# Shaping a minibinder against a RimJ/RimL acetyltransferase

The starting design was a 66-residue minibinder with three helices, modelled against a helical patch on a RimJ/RimL family protein N-acetyltransferase from Flavobacteriaceae.

Target sequence: MSFDRQPTLENDLISLRPLLPQDFDSLYEVAADSLIWEQHPDKERCTMSGFTSFFNESLSSKGALLIFDKESGKLIGSSRFNLLEDAPDAVEIGWTFLSRSYWGGPYNKSSKQLMISYGLRFVKEILLFVDRDNVRSQRAVEKLSVLDGIELTVDHSFQKFGDNIVYKIRKLKLT

Starting binder: MRGKYSFLFEAYVESPGFSEEAFERFAASIVQRLRDHGEDRDAELFAREFAAFLEEYRAREGERQR

This is the structural model for those sequences.
Amino acid sequence: MSFDRQPTLENDLISLRPLLPQDFDSLYEVAADSLIWEQHPDKERCTMSGFTSFFNESLSSKGALLIFDKESGKLIGSSRFNLLEDAPDAVEIGWTFLSRSYWGGPYNKSSKQLMISYGLRFVKEILLFVDRDNVRSQRAVEKLSVLDGIELTVDHSFQKFGDNIVYKIRKLKLT
Amino acid sequence: MRGKYSFLFEAYVESPGFSEEAFERFAASIVQRLRDHGEDRDAELFAREFAAFLEEYRAREGERQR
Repeated sequence: MSFDRQPTLENDLISLRPLLPQDFDSLYEVAADSLIWEQHPDKERCTMSGFTSFFNESLSSKGALLIFDKESGKLIGSSRFNLLEDAPDAVEIGWTFLSRSYWGGPYNKSSKQLMISYGLRFVKEILLFVDRDNVRSQRAVEKLSVLDGIELTVDHSFQKFGDNIVYKIRKLKLT
Repeated sequence: MRGKYSFLFEAYVESPGFSEEAFERFAASIVQRLRDHGEDRDAELFAREFAAFLEEYRAREGERQR
């Protein structure tokens, strides 16, 4: 079974669907909040020109998903599956951002749970790369350790990707 | 010689419900938003790449006509 990196996924809280070109305006409205990018190395993503480039790259990846709050129907952010040439048994989850009104609640964990559960049907590992100075994102990823049925570890052997911290997620073997 | 925005244009013509008229409105909207944010160089690049892409797209469709 081939790995479709742009699935439609949902649970009680959120839904995910493929990014489409027509989503440009609605996704920019989320990304334009500069405080989303305060700790991120690519702060230009909140500018119109930086976002246009980011959006074009998101489409080219064939792995970008939109995140919706099911109760309100509101678009709240985006995330992406990315294939790695040097890790064929893995997939990267990244390029994740959420509207700031959705920080500190269950939404990031809920969206990652959907993507991780789906991705692990096709690959042995989920990889997440977080900039060393992006403490907010590091803490958000580390909280994923509470998800049932998975094991989260840090792998410093991936430092060839610059100053990123590398997190690995695998299925926890049932005992 | 692929343009900076080529993936956006290719994705659009492959999207469900594609029409040339909607595509032209979509591109004009992005150009205007770039201009409204003071990004005139990027607006001109986007507009030029769109025009070139649309001309090539029309040529492909013209070859398929009978």

The binder's first helix laid L8, A11 and Y12 across a hydrophobic surface formed by the target's P21, F55 and L59, while backbone hydrogen bonds tied binder residues 4, 7 and 8 to target N56. The second helix covered target F24 and M48, with its R33 forming a salt bridge to target D25. The third reached target S49 and T52.

Every structure and outcome here was computed, and no affinity was measured. Each round made substitutions in the current lead, the best binder so far, and was judged against it.

## The rim of the site

Round 1 combined S15→M and E39→N, and binding afterwards was predicted to be weaker. Both residues sat in binder loops. S15 had touched target P21 and hydrogen-bonded to Q22, whereas methionine merely rested against the two. N39 stayed beside target S49 without the hydrogen bond E39 had made. Either lost bond may have contributed, and the starting design remained the current lead.

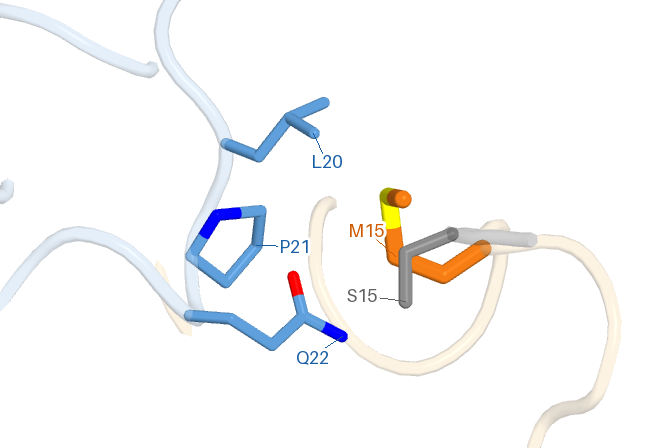
S15→M near target L20, P21 and Q22, with the old side chain in gray, the new one in orange and target residues in blue. The close-ups each come from a single predicted structure, whose polar contacts are dashed; the text follows the consensus of the predictions, so the two can differ.

In round 2, A11→L with R33→H rendered the binder far less potent in the prediction. No reliable placement emerged, so only the old contacts offered clues. Leucine may have crowded the spot where A11 met target P21 and L59. Histidine, shorter than arginine and mostly uncharged, was probably a poor partner for target D25.

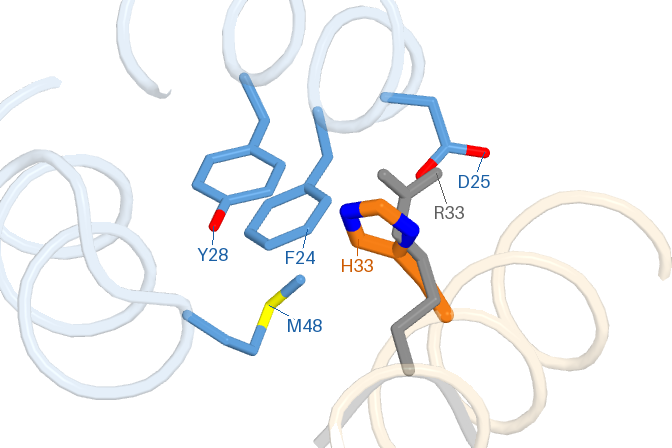
R33→H with target F24, D25, Y28 and M48.

The variant in round 3 carried G3→L and S15→T, and was expected to bind more tightly than the current lead. Position 3, in the opening loop, had no lasting hold on the target before or after. T15 kept a hydroxyl and the hydrogen bond to target Q22, and its close packing moved from P21 to Q22. Binder Y5 also gained contact with target N56. The share of each substitution was unclear, and both were carried forward.

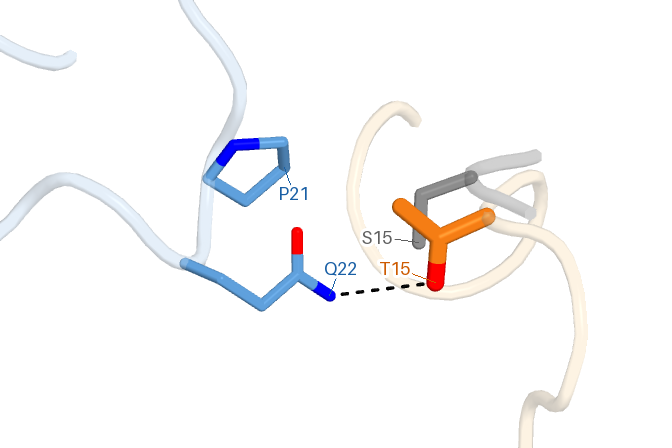
S15→T beside target P21 and Q22.

## The first helix and target N56

Round 4 brought F7→T and R33→A, after which computed binding was much weaker. F7 had leaned on target S60. Threonine touched L59 and S60, but the backbone hydrogen bond to N56 disappeared. A33 still met target M48, yet had no charge to offer D25. Binder A11 also came away from target P21 and L59, and Y5 from N56, suggesting a loosening across the site.

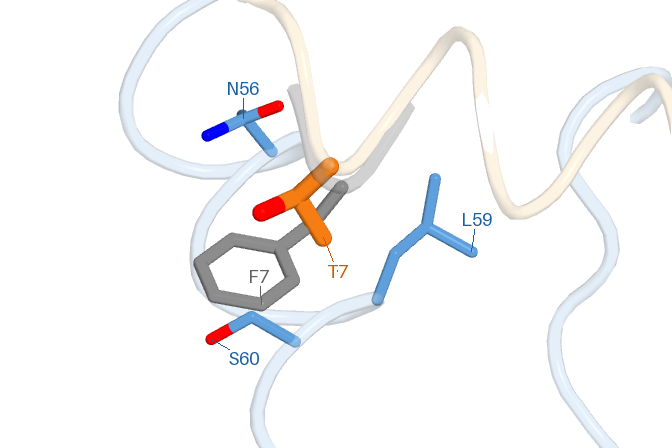
F7→T with target N56, L59 and S60.

In round 5, F7→Y and E39→M left the binder far less potent by prediction, with no dependable model of the complex. Tyrosine added a hydroxyl to the ring beside target S60, and methionine removed a charge from the loop that had been resting on target S49. Without new contacts to inspect, the cause remained open.

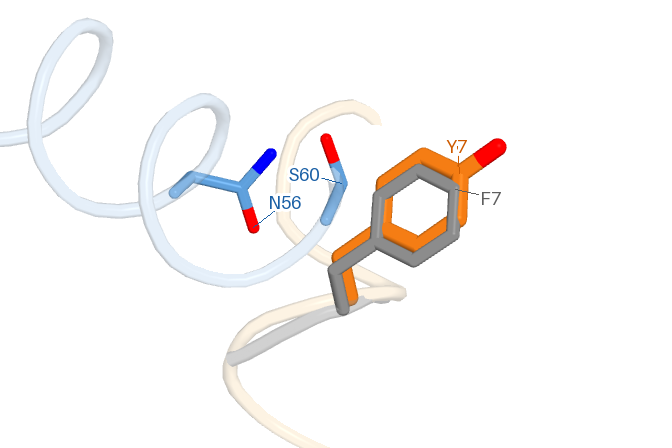
F7→Y near target N56 and S60.

Round 6 introduced L8→I and T15→L, a variant predicted to bind far more tightly than the current lead. L8 had touched target P21, F55 and L59. Isoleucine, which branches closer to the main chain, fitted against F55, N56 and L59 and retained the backbone hydrogen bond to N56. Meanwhile L15 gave up the hydrogen bond to target Q22 and lay across both P21 and Q22, so that bond was evidently dispensable.

The two aliphatic side chains may have divided the surface more comfortably, with L15 covering the proline that position 8 had left. The gain came even though binder Y5, Y12 and F26 lost contact with target N56, Q22 and F24, respectively. Both substitutions entered the current lead.

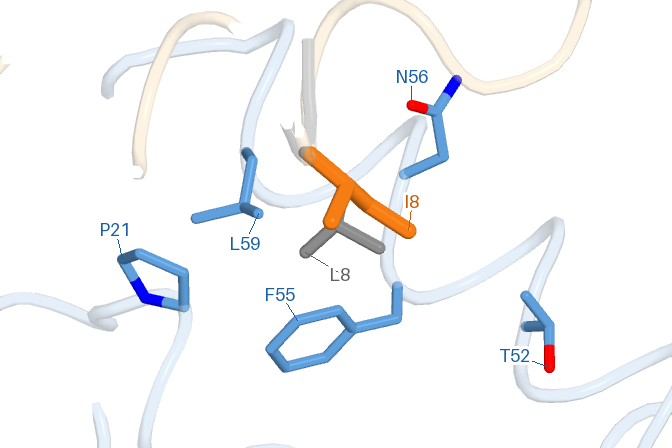
L8→I among target P21, T52, F55, N56 and L59.

## The first and third helices

After F7→V and F46→P in round 7, modelled binding was far weaker, and the binder could not be placed with any certainty. F7 had been lying against target N56 and S60, and F46 against T52. Proline lacks the backbone NH that a helix needs and may have distorted the third helix, though valine could have contributed too.

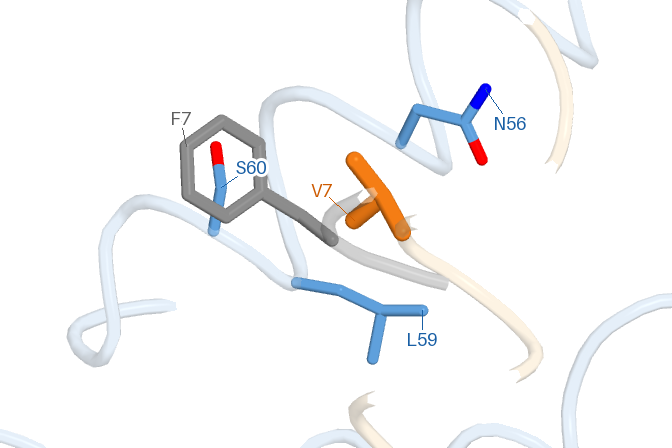
F7→V with target N56, L59 and S60.

Round 8 paired I8→K with F46→Y, which made the binder far less potent in the model. Y46 still touched target T52, but the binder shifted. K8 left the pocket of target F55, N56 and L59 for S60 and a salt bridge with E57, plausibly because burying its charge was unfavorable. Binder E14 gained a salt bridge to target K62, while residues 4, 7 and 8 all lost their backbone bonds to N56. The new charge pairs apparently could not make up for the original seating.

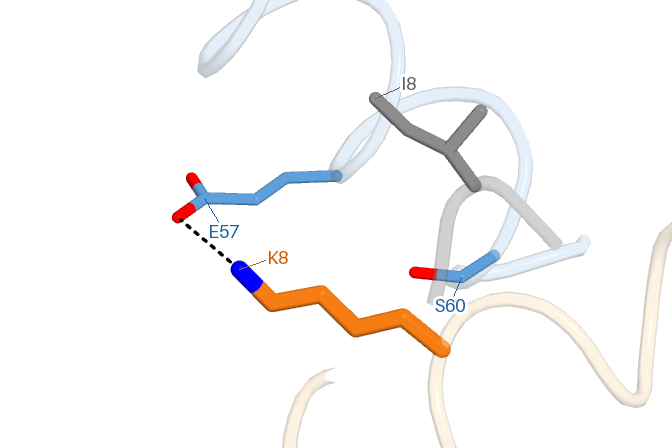
I8→K with target E57 and S60, the old binder laid onto the new pose.

The round 9 variant, F7→N with I8→Y, was predicted to bind much less tightly than the current lead. It produced no trustworthy arrangement on the target. Both positions had been bonded to target N56 through the backbone, and a polar amide beside a bulky ring may have disturbed that stretch. Their separate effects could not be read.

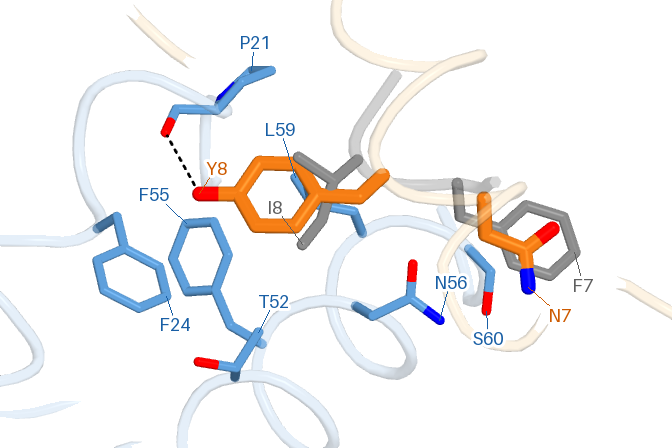
I8→Y and F7→N with target P21, F24, T52, F55, N56, L59 and S60.

## The second helix and its neighbors

Round 10 made I30→V and L34→M, and binding was computed to be far weaker. I30 had covered target F24, and L34 had covered M48 and S49. In a shifted pose, the smaller V30 touched F24 and D25, while the flexible M34 left S49 for F24 and M48. The first helix moved too: binder F7 met target T52 and F55, and residues 4 and 7 lost their backbone bonds to N56. The original pair probably helped set the position of the whole binder.

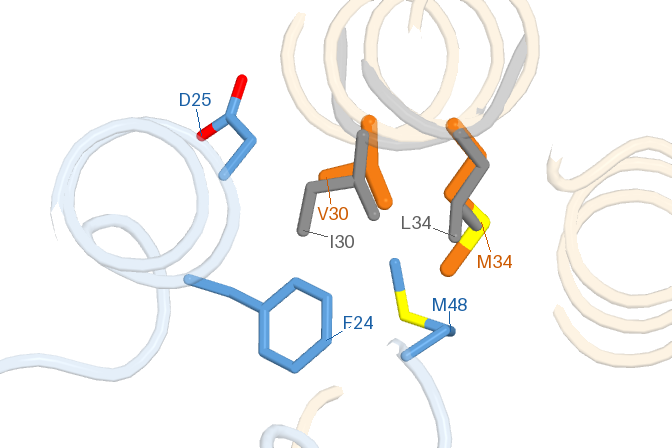
L34→M and I30→V with target F24, D25 and M48, the old binder laid onto the new pose.

In round 11, F7→G with F26→Y rendered the binder more potent, according to the prediction. Glycine gave up the ring's contacts with target N56 and S60 but preserved the backbone hydrogen bond to N56. Y26 kept an aromatic ring against target P21 and added a hydrogen bond to its backbone, presumably from the new hydroxyl to the carbonyl oxygen. That bond was a plausible source of the gain, although the pairing left this unproven. The phenylalanine at position 7 was evidently not essential, and both substitutions were kept.

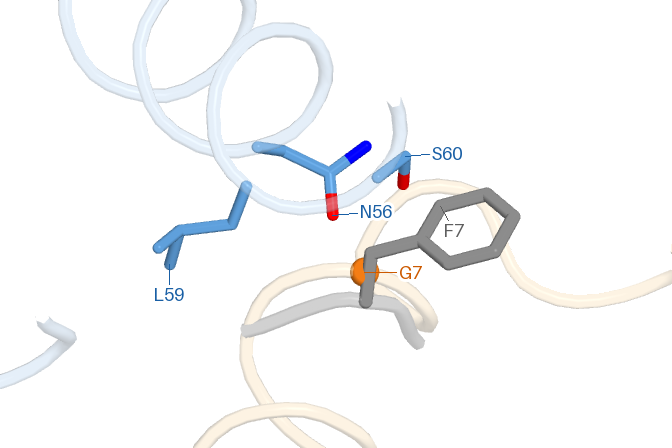
F7→G with target N56, L59 and S60.

Round 12 gave a variant with K4→H and R33→K, expected to bind about as tightly as the current lead. H4 retained the backbone bond to target N56 and added a hydrogen bond to S53. K33 preserved the salt bridge to target D25 and the contact with M48, and also reached F24. A long, positive side chain seemed sufficient there, but the extra contacts brought no evident benefit, and neither substitution was adopted.

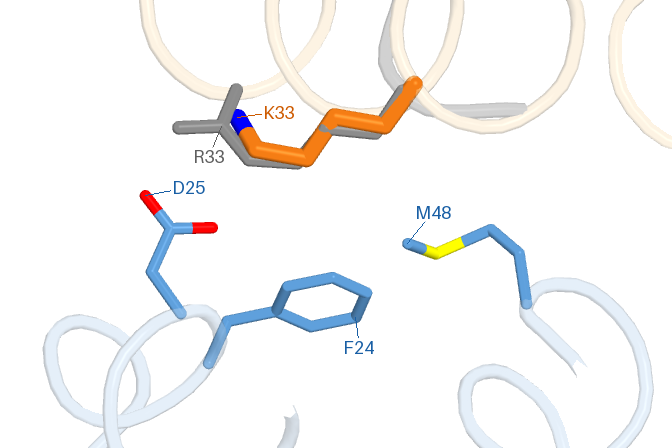
R33→K with target F24, D25 and M48.

## The hydrophobic center and its borders

With I8→T and A11→V in round 13, predicted binding was far weaker, and no credible bound arrangement appeared. Threonine brought a smaller, polar group to the pocket at target F55 and L59, while valine added bulk where alanine had met P21 and L59. Both enlargements of A11 had thus accompanied a large loss, though neither was made alone.

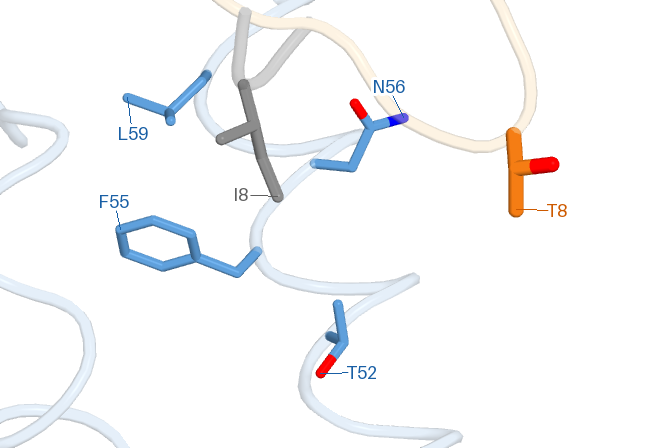
I8→T with target T52, F55, N56 and L59, the variant laid onto the earlier design's pose.

In round 14, Y5→W and I30→L rendered the binder much less potent in the computation. Y5 had rested on target T52 from the opening loop, but the larger tryptophan found no persistent contact. L30 still touched target F24, as isoleucine had. Losing the contact with T52 may have mattered, but these changes hardly explained so large a drop.

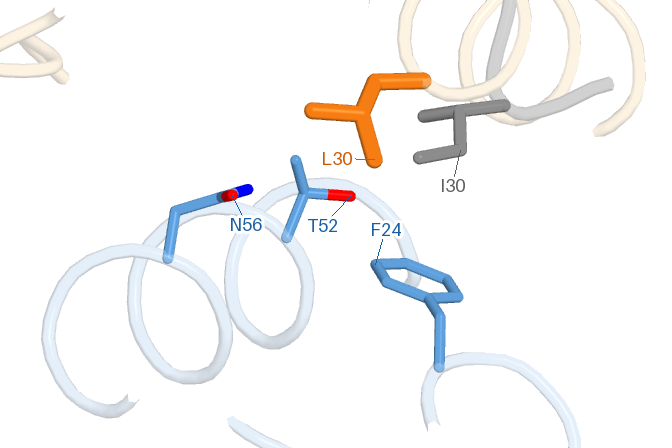
I30→L with target F24, T52 and N56.

The round 15 variant, I8→Y with Y12→S, was predicted to bind less tightly than the current lead. Y8 kept the backbone bond to target N56 and touched P21, F55 and L59, while S12 still met P21. However, binder Y26 lost both its contact and its hydrogen bond with target P21, and L15 left Q22. The larger ring at position 8, or the missing one at 12, may have unsettled these neighbors. Neither substitution was retained.

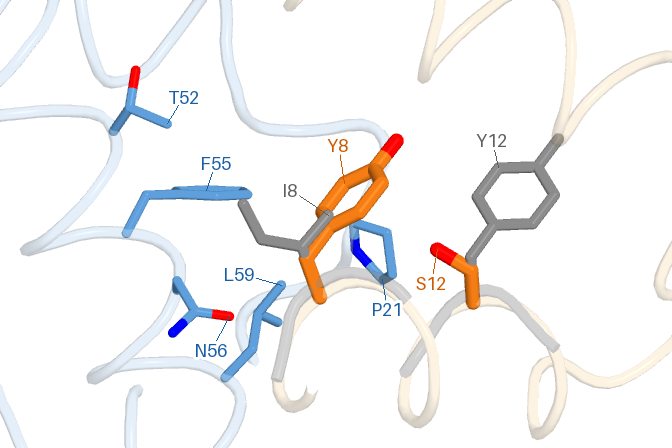
I8→Y and Y12→S with target P21, T52, F55, N56 and L59.

## What this target asked of a binder

The best design was the one from round 11, differing from the start by G3→L, F7→G, L8→I, S15→L and F26→Y. It was predicted to bind far more strongly than the starting binder, with a confidently modelled interface.

Best binder: MRLKYSGIFEAYVELPGFSEEAFERYAASIVQRLRDHGEDRDAELFAREFAAFLEEYRAREGERQR

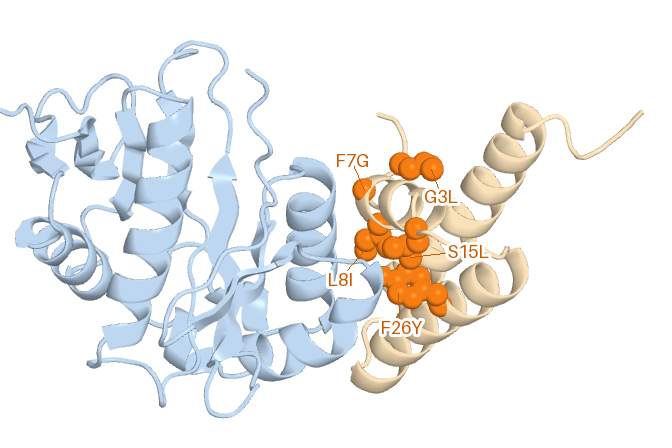
The whole final complex, with the target in pale blue, the binder in pale orange and side chains that differ from the start as orange spheres.

Because substitutions always came in pairs, preferences at single positions remained inferences. The predictions favored a first helix held to target N56 by backbone hydrogen bonds, with glycine acceptable at binder position 7. They favored an aliphatic isoleucine at 8 against target F55 and L59, and a small alanine at 11. Around target P21, they favored Y12, a leucine at 15, and a tyrosine at 26 able to bond to the proline's backbone.

Across the rest of the site, the favored designs kept I30 and L34 over target F24 and M48, Y5 and F46 against target T52, and arginine or lysine at 33 facing target D25. The predictions argued against charged, polar or bulky residues at 8, larger ones at 11, loss of the positive charge at 33, and proline in the third helix. Above all, they disfavored changes that pulled the binder away from target N56, even when new contacts appeared elsewhere.